A binder for this site has to solve a mixed chemical problem. The target, a winged helix-turn-helix domain-containing protein from Bacillota, presents acidic side chains, aromatic rings and exposed backbone close together. Covering the rings can drive association, but any polar group buried along the way needs a partner to replace the water it loses.

Target sequence: MKRMSKSTQAQRVLEYIEQFGSITQIDAIQDLGVMRLAARIADLRQLGYSICSTTETVKNRYGDTCYVKRYFLHFEEGEAVEG

Starting binder, an 86-residue helical minibinder: SLEEFRRNAREEPAVVRRFRALGSPGEQVAYLRSLQRRAKELYRAAREHRASPELRRLVQRFRYLVYELTRGFLAEHPELLAALRQ

Backbone model:
């Protein structure tokens, strides 16, 4: 089966960030076959993961400035939560 | 192991020194992979056991150190990307 479930894709994205520190859409396509990284990041946030992003700039072959997001794992708001 | 990690906080200078002291890119790949595995385990343990904010900061600092070392290494050795993903 060529198609993975959204939960499997999200799990692979999570493991990738845990292992390699960050992920971009290019990484997700090339290494995981995940075509909609932003959607999988939203799924992980819904599951309680604290994921921040930075914006990197690149030039396309026409010299235009383009923006690429890079996602990182953090802890929830940087502190333990009491019940 | 979280407790051992806490006792040895601020491993940044020692980790960097060990990395730089290795004699070959192949040894550096192996070391980076071991650091990546440890960073992954520490993140999971800190989340699972609801580690204190202090311990979370230490784990996060270590994770960023490993990330930055890996990025710097790949800038010098882009051909070794596949080796770091195995």
């Amino acid at each position: 089966m060529k198609r993975m479930s959204k939960s499997t894709q999200a799990q692979r994205v999570l493991e990738y960030i845990e292992q390699f520190g960050s992920i971009t859409q290019i990484d997700a396509i090339q290494d995981l076959g995940v075509m909609r990284l932003a959607a999988r990041i939203a799924d992980l946030r819904q599951l309680g993961y604290s994921i921040c992003s930075t914006t990197e700039t690149v030039k396309n072959r026409y010299g235009d400035t383009c923006y690429v997001k890079r996602y990182f794992l953090h802890f929830e708001e940087g502190e333990a939560v009491e019940g | 192991s979280l407790e051992e990690f806490r006792r040895n906080a601020r491993e940044e200078p020692a980790v960097v020194r060990r990395f730089r002291a290795l004699g070959s890119p192949g040894e550096q790949v192996a070391y980076l992979r071991s650091l990546q595995r440890r960073a992954k385990e520490l993140y999971r343990a800190a989340r699972e056991h609801r580690a204190s904010p202090e311990l979370r900061r230490l784990v996060q600092r270590f994770r960023y150190l490993v990330y930055e070392l890996t990025r710097g290494f790949l800038a010098e050795h882009p051909e070794l990307l596949a080796a770091l993903r195995q």

All structures here are predictions, and each effect comes from comparing computed interface scores rather than from measurement. Every mutant is built on the best design so far, the incumbent, and judged against it.

Arg44Asn/Arg85Asn makes predicted binding much weaker, and the starting design stays. Binder Arg44, on helix 2, forms salt bridges with target Glu15 and Glu18, while Arg85, on helix 4, pairs with target Asp31 and lies against Phe20. Asparagine is shorter and neutral, so it probably replaces neither arginine. The mutant has no reliable placement on the target, and the two changes cannot be weighed separately.

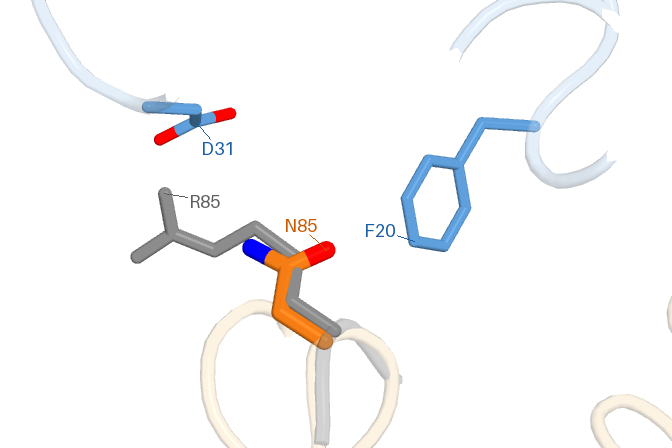
Arg85Asn, laid onto the earlier pose, near target Phe20 and Asp31, with the old side chain gray, the new one orange and target residues blue. In every panel, a dashed line is a polar contact in that particular model; the description keeps to bonds found in a majority of the models.

Lys40Phe/Leu84Ile is computed to be strongly unfavorable. Binder Lys40 rests against target Glu18, and Leu84 only grazes target Phe20. The mutant's binding mode is uncertain. A rigid ring may fit poorly beside the glutamate, though the branched isoleucine could also disturb helix 4.

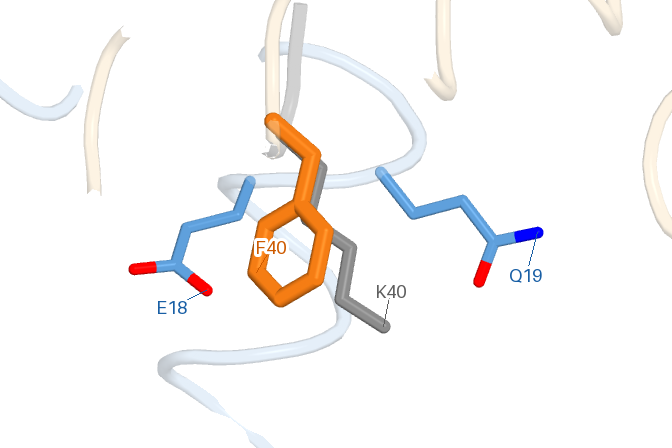
Lys40Phe beside target Glu18 and Gln19.

Leu81Arg brings a predicted gain and becomes the incumbent. The leucine, on helix 4, makes no consistent contact, whereas the arginine forms salt bridges with target Asp27 and Asp31. A long cationic side chain suits this pair of carboxylates, and the new bridges apparently outweigh a lost hydrogen bond between binder Tyr67 and target Ser22.

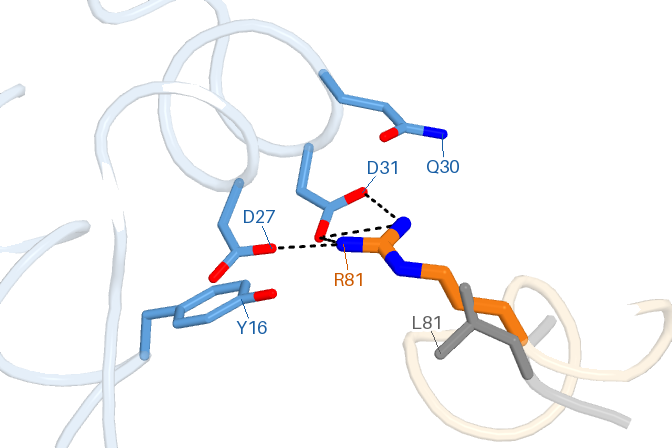
Leu81Arg with target Tyr16, Asp27, Gln30 and Asp31.

Ala39Gly is far inferior by the score. Binder Ala39 merely brushes target Glu18, so its contacts do little to explain why the mutant cannot be placed with confidence. Glycine makes helices more flexible and may loosen helix 2, which carries much of the interface.

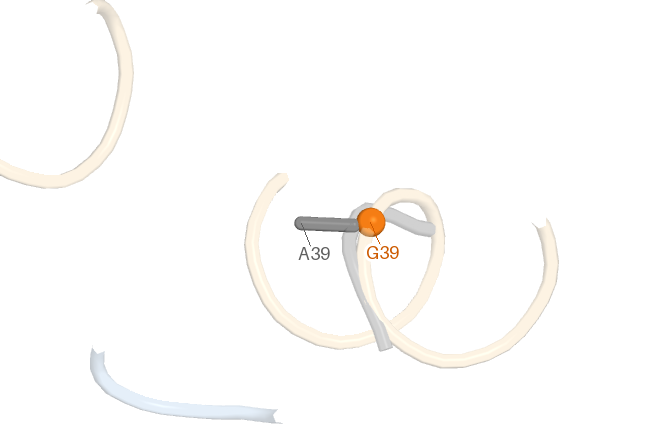
Ala39Gly, laid onto the earlier pose, with no target residue close enough to draw.

With Tyr67Asn, the design is expected to be a much weaker binder. The tyrosine, on helix 3, covers target Gly21, Ser22 and Phe72, and without it no dependable complex emerges. A small amide probably cannot stand in for a broad ring on this surface.

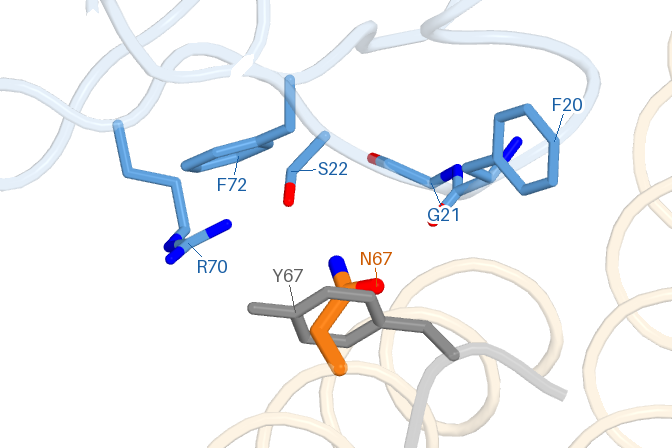
Tyr67Asn among target Phe20, Gly21, Ser22, Arg70 and Phe72.

Arg47Tyr/Arg81Pro produces a large predicted loss. Binder Arg47 leans on target Tyr49, and Arg81 bridges the two target aspartates. Proline cannot form those bridges and tends to kink a helix, which could be reason enough for the unresolved pose. Tyrosine at 47 therefore cannot be judged on its own.

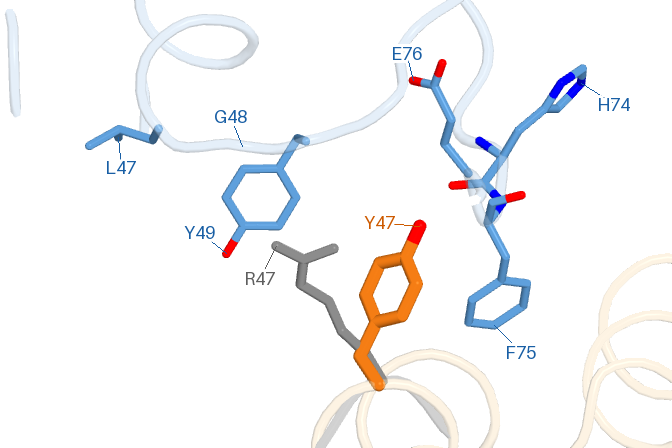
Arg47Tyr, laid onto the earlier pose, near target Leu47, Gly48, Tyr49, His74, Phe75 and Glu76.

Lys40Met/Tyr64Arg is superior by the score and takes over as the incumbent. Binder Met40 gives up the salt bridge that the lysine by now makes with target Glu15, but keeps its contact with Glu18 and Gln19, plausibly because it too is slender and flexible. Binder Arg64 just reaches target Glu82 and Gly83, where the tyrosine had no regular partner. Elsewhere, binder Arg56 gains a salt bridge to target Glu76, and binder Tyr67 recovers its hydrogen bond to target Ser22. Either change, or both, could be responsible.

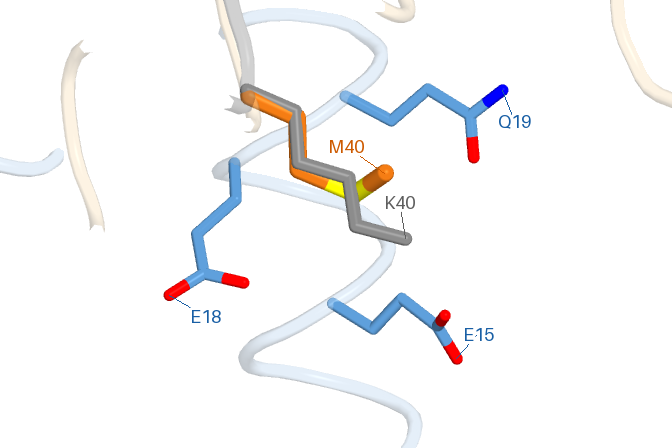
Lys40Met with target Glu15, Glu18 and Gln19.

Predicted binding is much weaker with Ala46Leu. Binder Ala46, on helix 2, sits against target Phe75. A larger hydrocarbon might seem a better match for that ring, but the binder adopts a different pose in which the leucine has no lasting contact. The inference is that there is little spare room here.

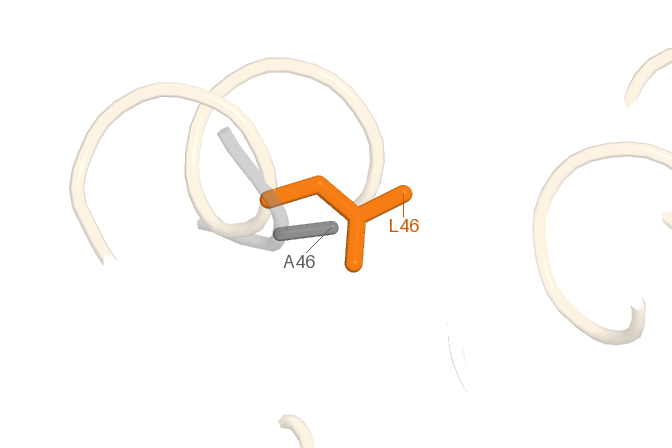
Ala46Leu, with the old binder laid onto the new pose and no target residue close enough to draw.

Tyr43His is computed to be highly unfavorable. Binder Tyr43 touches target Glu18, Leu73 and Phe75 and hydrogen-bonds to the backbone of His74, linking the target's helix to its strand and the following loop. Histidine is shorter and more polar, so it probably cannot span these partners, and the prediction settles on no clear complex.

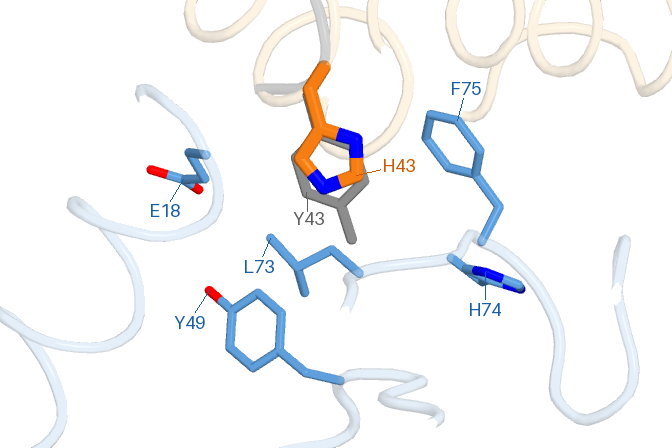
Tyr43His, laid onto the earlier pose, among target Glu18, Tyr49, Leu73, His74 and Phe75.

Asn8Asp/Leu55Ile is about level by the score, so the incumbent remains. Neither binder position, on helices 1 and 3 respectively, engages the target before or after, which fits the neutral result.

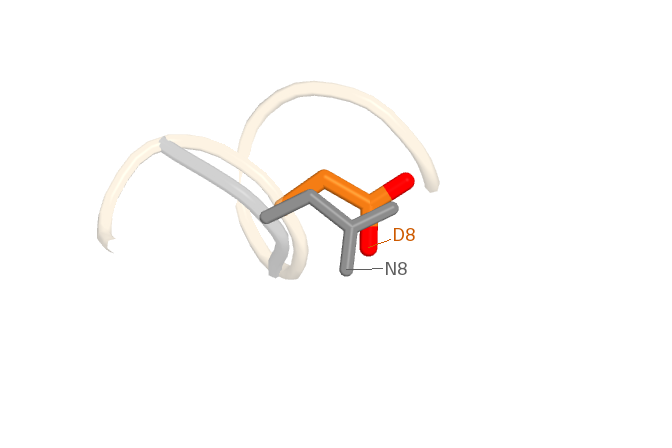
Asn8Asp, with no target residue close enough to draw.

Asn8Asp/Leu80Met leaves predicted binding essentially unchanged and is not kept. Binder position 80 is next to the salt-bridging Arg81, yet neither leucine nor methionine there holds a contact with the target. Asp8 again stays out of the interface.

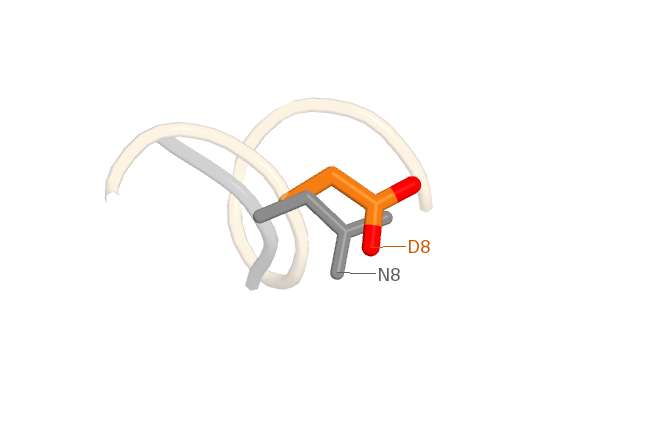
Asn8Asp in this mutant, again without a nearby target residue to draw.

Arg33Lys/Leu74Glu is expected to be a stronger binder and is adopted as the incumbent. Neither binder position makes a persistent contact, in its old form or its new one. Elsewhere, binder Arg81 gains a hydrogen bond to target Tyr16, binder Arg85 stops resting against that ring, and binder Arg71 comes close to the like-charged target Arg70. These mixed shifts do not clearly explain the gain, which may be indirect.

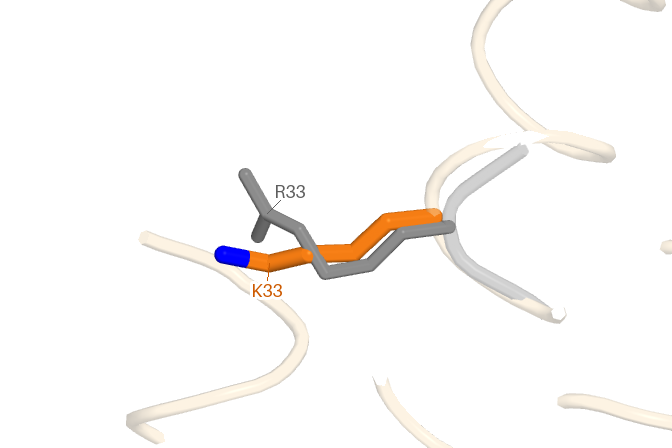
Arg33Lys, with no target residue close enough to draw.

Ala46Asn/Tyr67Asn gives a large predicted loss. Binder Asn46 still touches target Phe75, but Asn67 retains only target Gly21, losing Ser22, Phe72 and Gly83. Binder Tyr43 and Arg63 lose their hydrogen bonds to the backbone of target His74 and Leu73 respectively, and binder Arg44 parts from target Glu15. New contacts, including a salt bridge from binder Arg71 to target Glu56, evidently do not compensate. Since Tyr67Asn was costly by itself, this says little about Asn46.

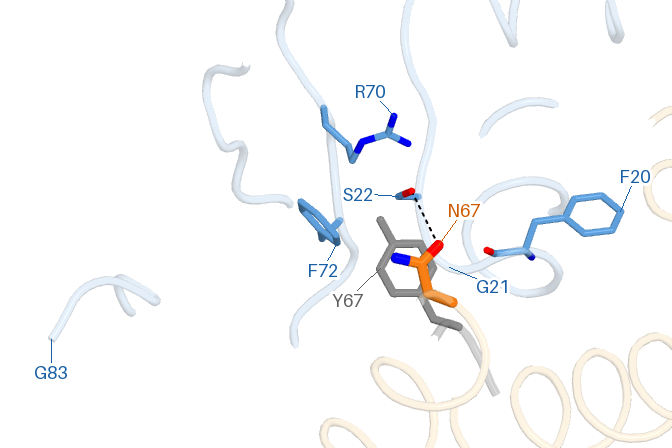
Tyr67Asn with target Phe20, Gly21, Ser22, Arg70, Phe72 and Gly83.

Ala46Ile is inferior by the score. The pose shifts, and the isoleucine skims target Glu77 instead of meeting Phe75. Binder Tyr43 loses both Phe75 and its hydrogen bond to the target's His74 backbone, which binder Gln60 and Arg63 now bond to instead. As with leucine, extra bulk seems to displace the target loop from its seat.

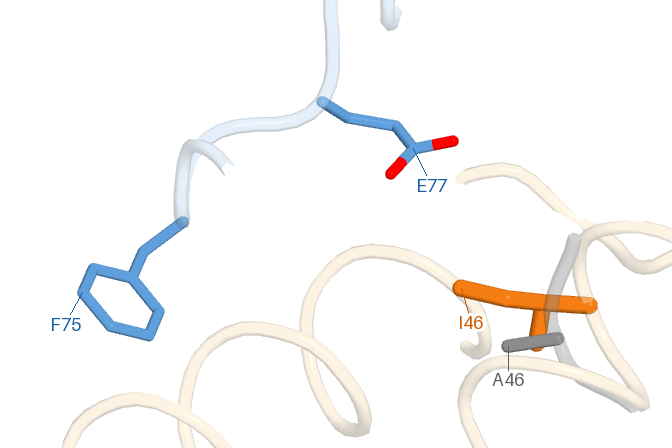
Ala46Ile near target Phe75 and Glu77.

For Ala39Glu/Arg63His, predicted binding is far weaker and the pose is undetermined. Binder Arg63, on helix 3, hydrogen-bonds to the backbone of target Ile17 and Leu73, a reach that histidine is unlikely to match. Binder Glu39 would also put a negative charge beside target Glu18, so both changes are suspect.

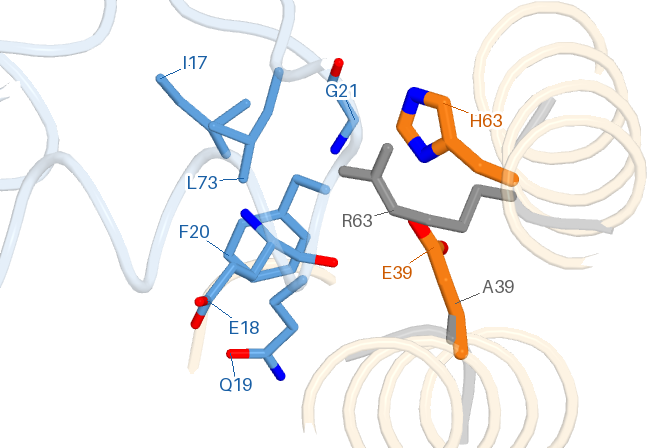
Arg63His and Ala39Glu, laid onto the earlier pose, near target Ile17, Glu18, Gln19, Phe20, Gly21 and Leu73.

Arg63Asn is computed to be very unfavorable. This time the binder's arginine is replaced alone, and that suffices to leave the complex ill-defined. Asparagine can donate hydrogen bonds, but it probably lacks the length to join the backbone of target Ile17 and Leu73 as the guanidinium group does.

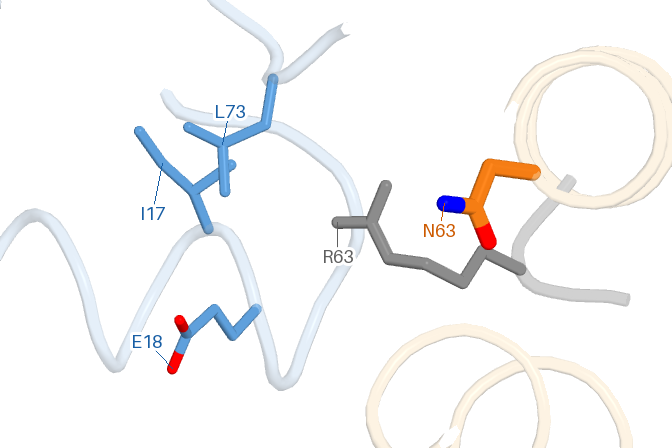
Arg63Asn with target Ile17, Glu18 and Leu73.

Tyr43His/Glu74Leu is expected to bind much more weakly. Binder position 74 returns to its original leucine, giving up a glutamate with no regular target partner, while position 43 loses the ring that contacts target Glu18, Leu73, His74 and Phe75. No trustworthy pose results, as with Tyr43His alone, so the histidine is the likelier cause.

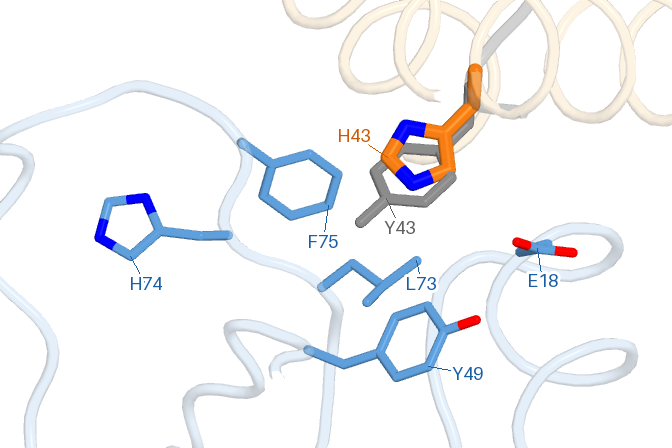
Tyr43His with target Glu18, Tyr49, Leu73, His74 and Phe75.

Tyr67Leu causes a steep predicted loss. The leucine still meets target Ser22 and Phe72, but it misses Gly21 and Gly83 and cannot hydrogen-bond to Ser22. Taken with the asparagine mutants, this suggests that neither polarity nor hydrophobicity alone replaces tyrosine's flat ring and hydroxyl.

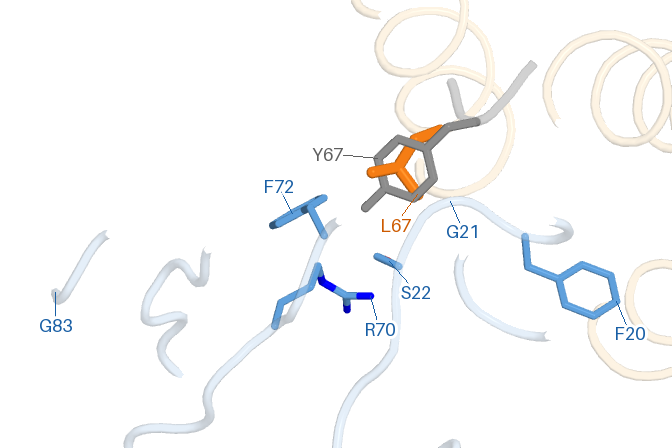
Tyr67Leu among target Phe20, Gly21, Ser22, Arg70, Phe72 and Gly83.

The best design overall carries Arg33Lys/Lys40Met/Tyr64Arg/Leu74Glu/Leu81Arg. It is far superior to the start by the score, and its interface is predicted with confidence.

Final sequence: SLEEFRRNAREEPAVVRRFRALGSPGEQVAYLKSLQRRAMELYRAAREHRASPELRRLVQRFRRLVYELTRGFEAEHPELRAALRQ

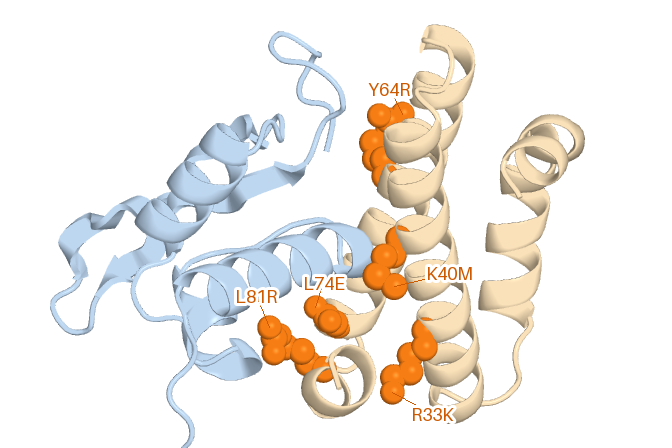
The whole final complex, with the target pale blue, the binder pale orange and side chains that differ from the start as orange spheres.

The predictions favor a binder that keeps three anchors: Tyr43 across target Glu18, Leu73 and Phe75, Arg63 reaching the backbone of target Ile17 and Leu73, and Tyr67 over target Gly21, Ser22 and Phe72. Target Phe75 is best accommodated by a small alanine at binder position 46, alongside binder Arg56, Val59 and Gln60.

Around this core, the predictions favor long cationic side chains facing the target's acids. The clearest case is binder Arg81 with target Asp27 and Asp31. The final model also pairs binder Arg44 with target Glu15 and Glu18, Arg56 with target Glu76, and Arg64 with target Glu82, though none is tested alone. At binder position 40, flexible methionine serves without a charge. The computed results argue against shortening the three anchors, adding bulk at 46, or placing glycine at 39 or, less certainly, proline at 81.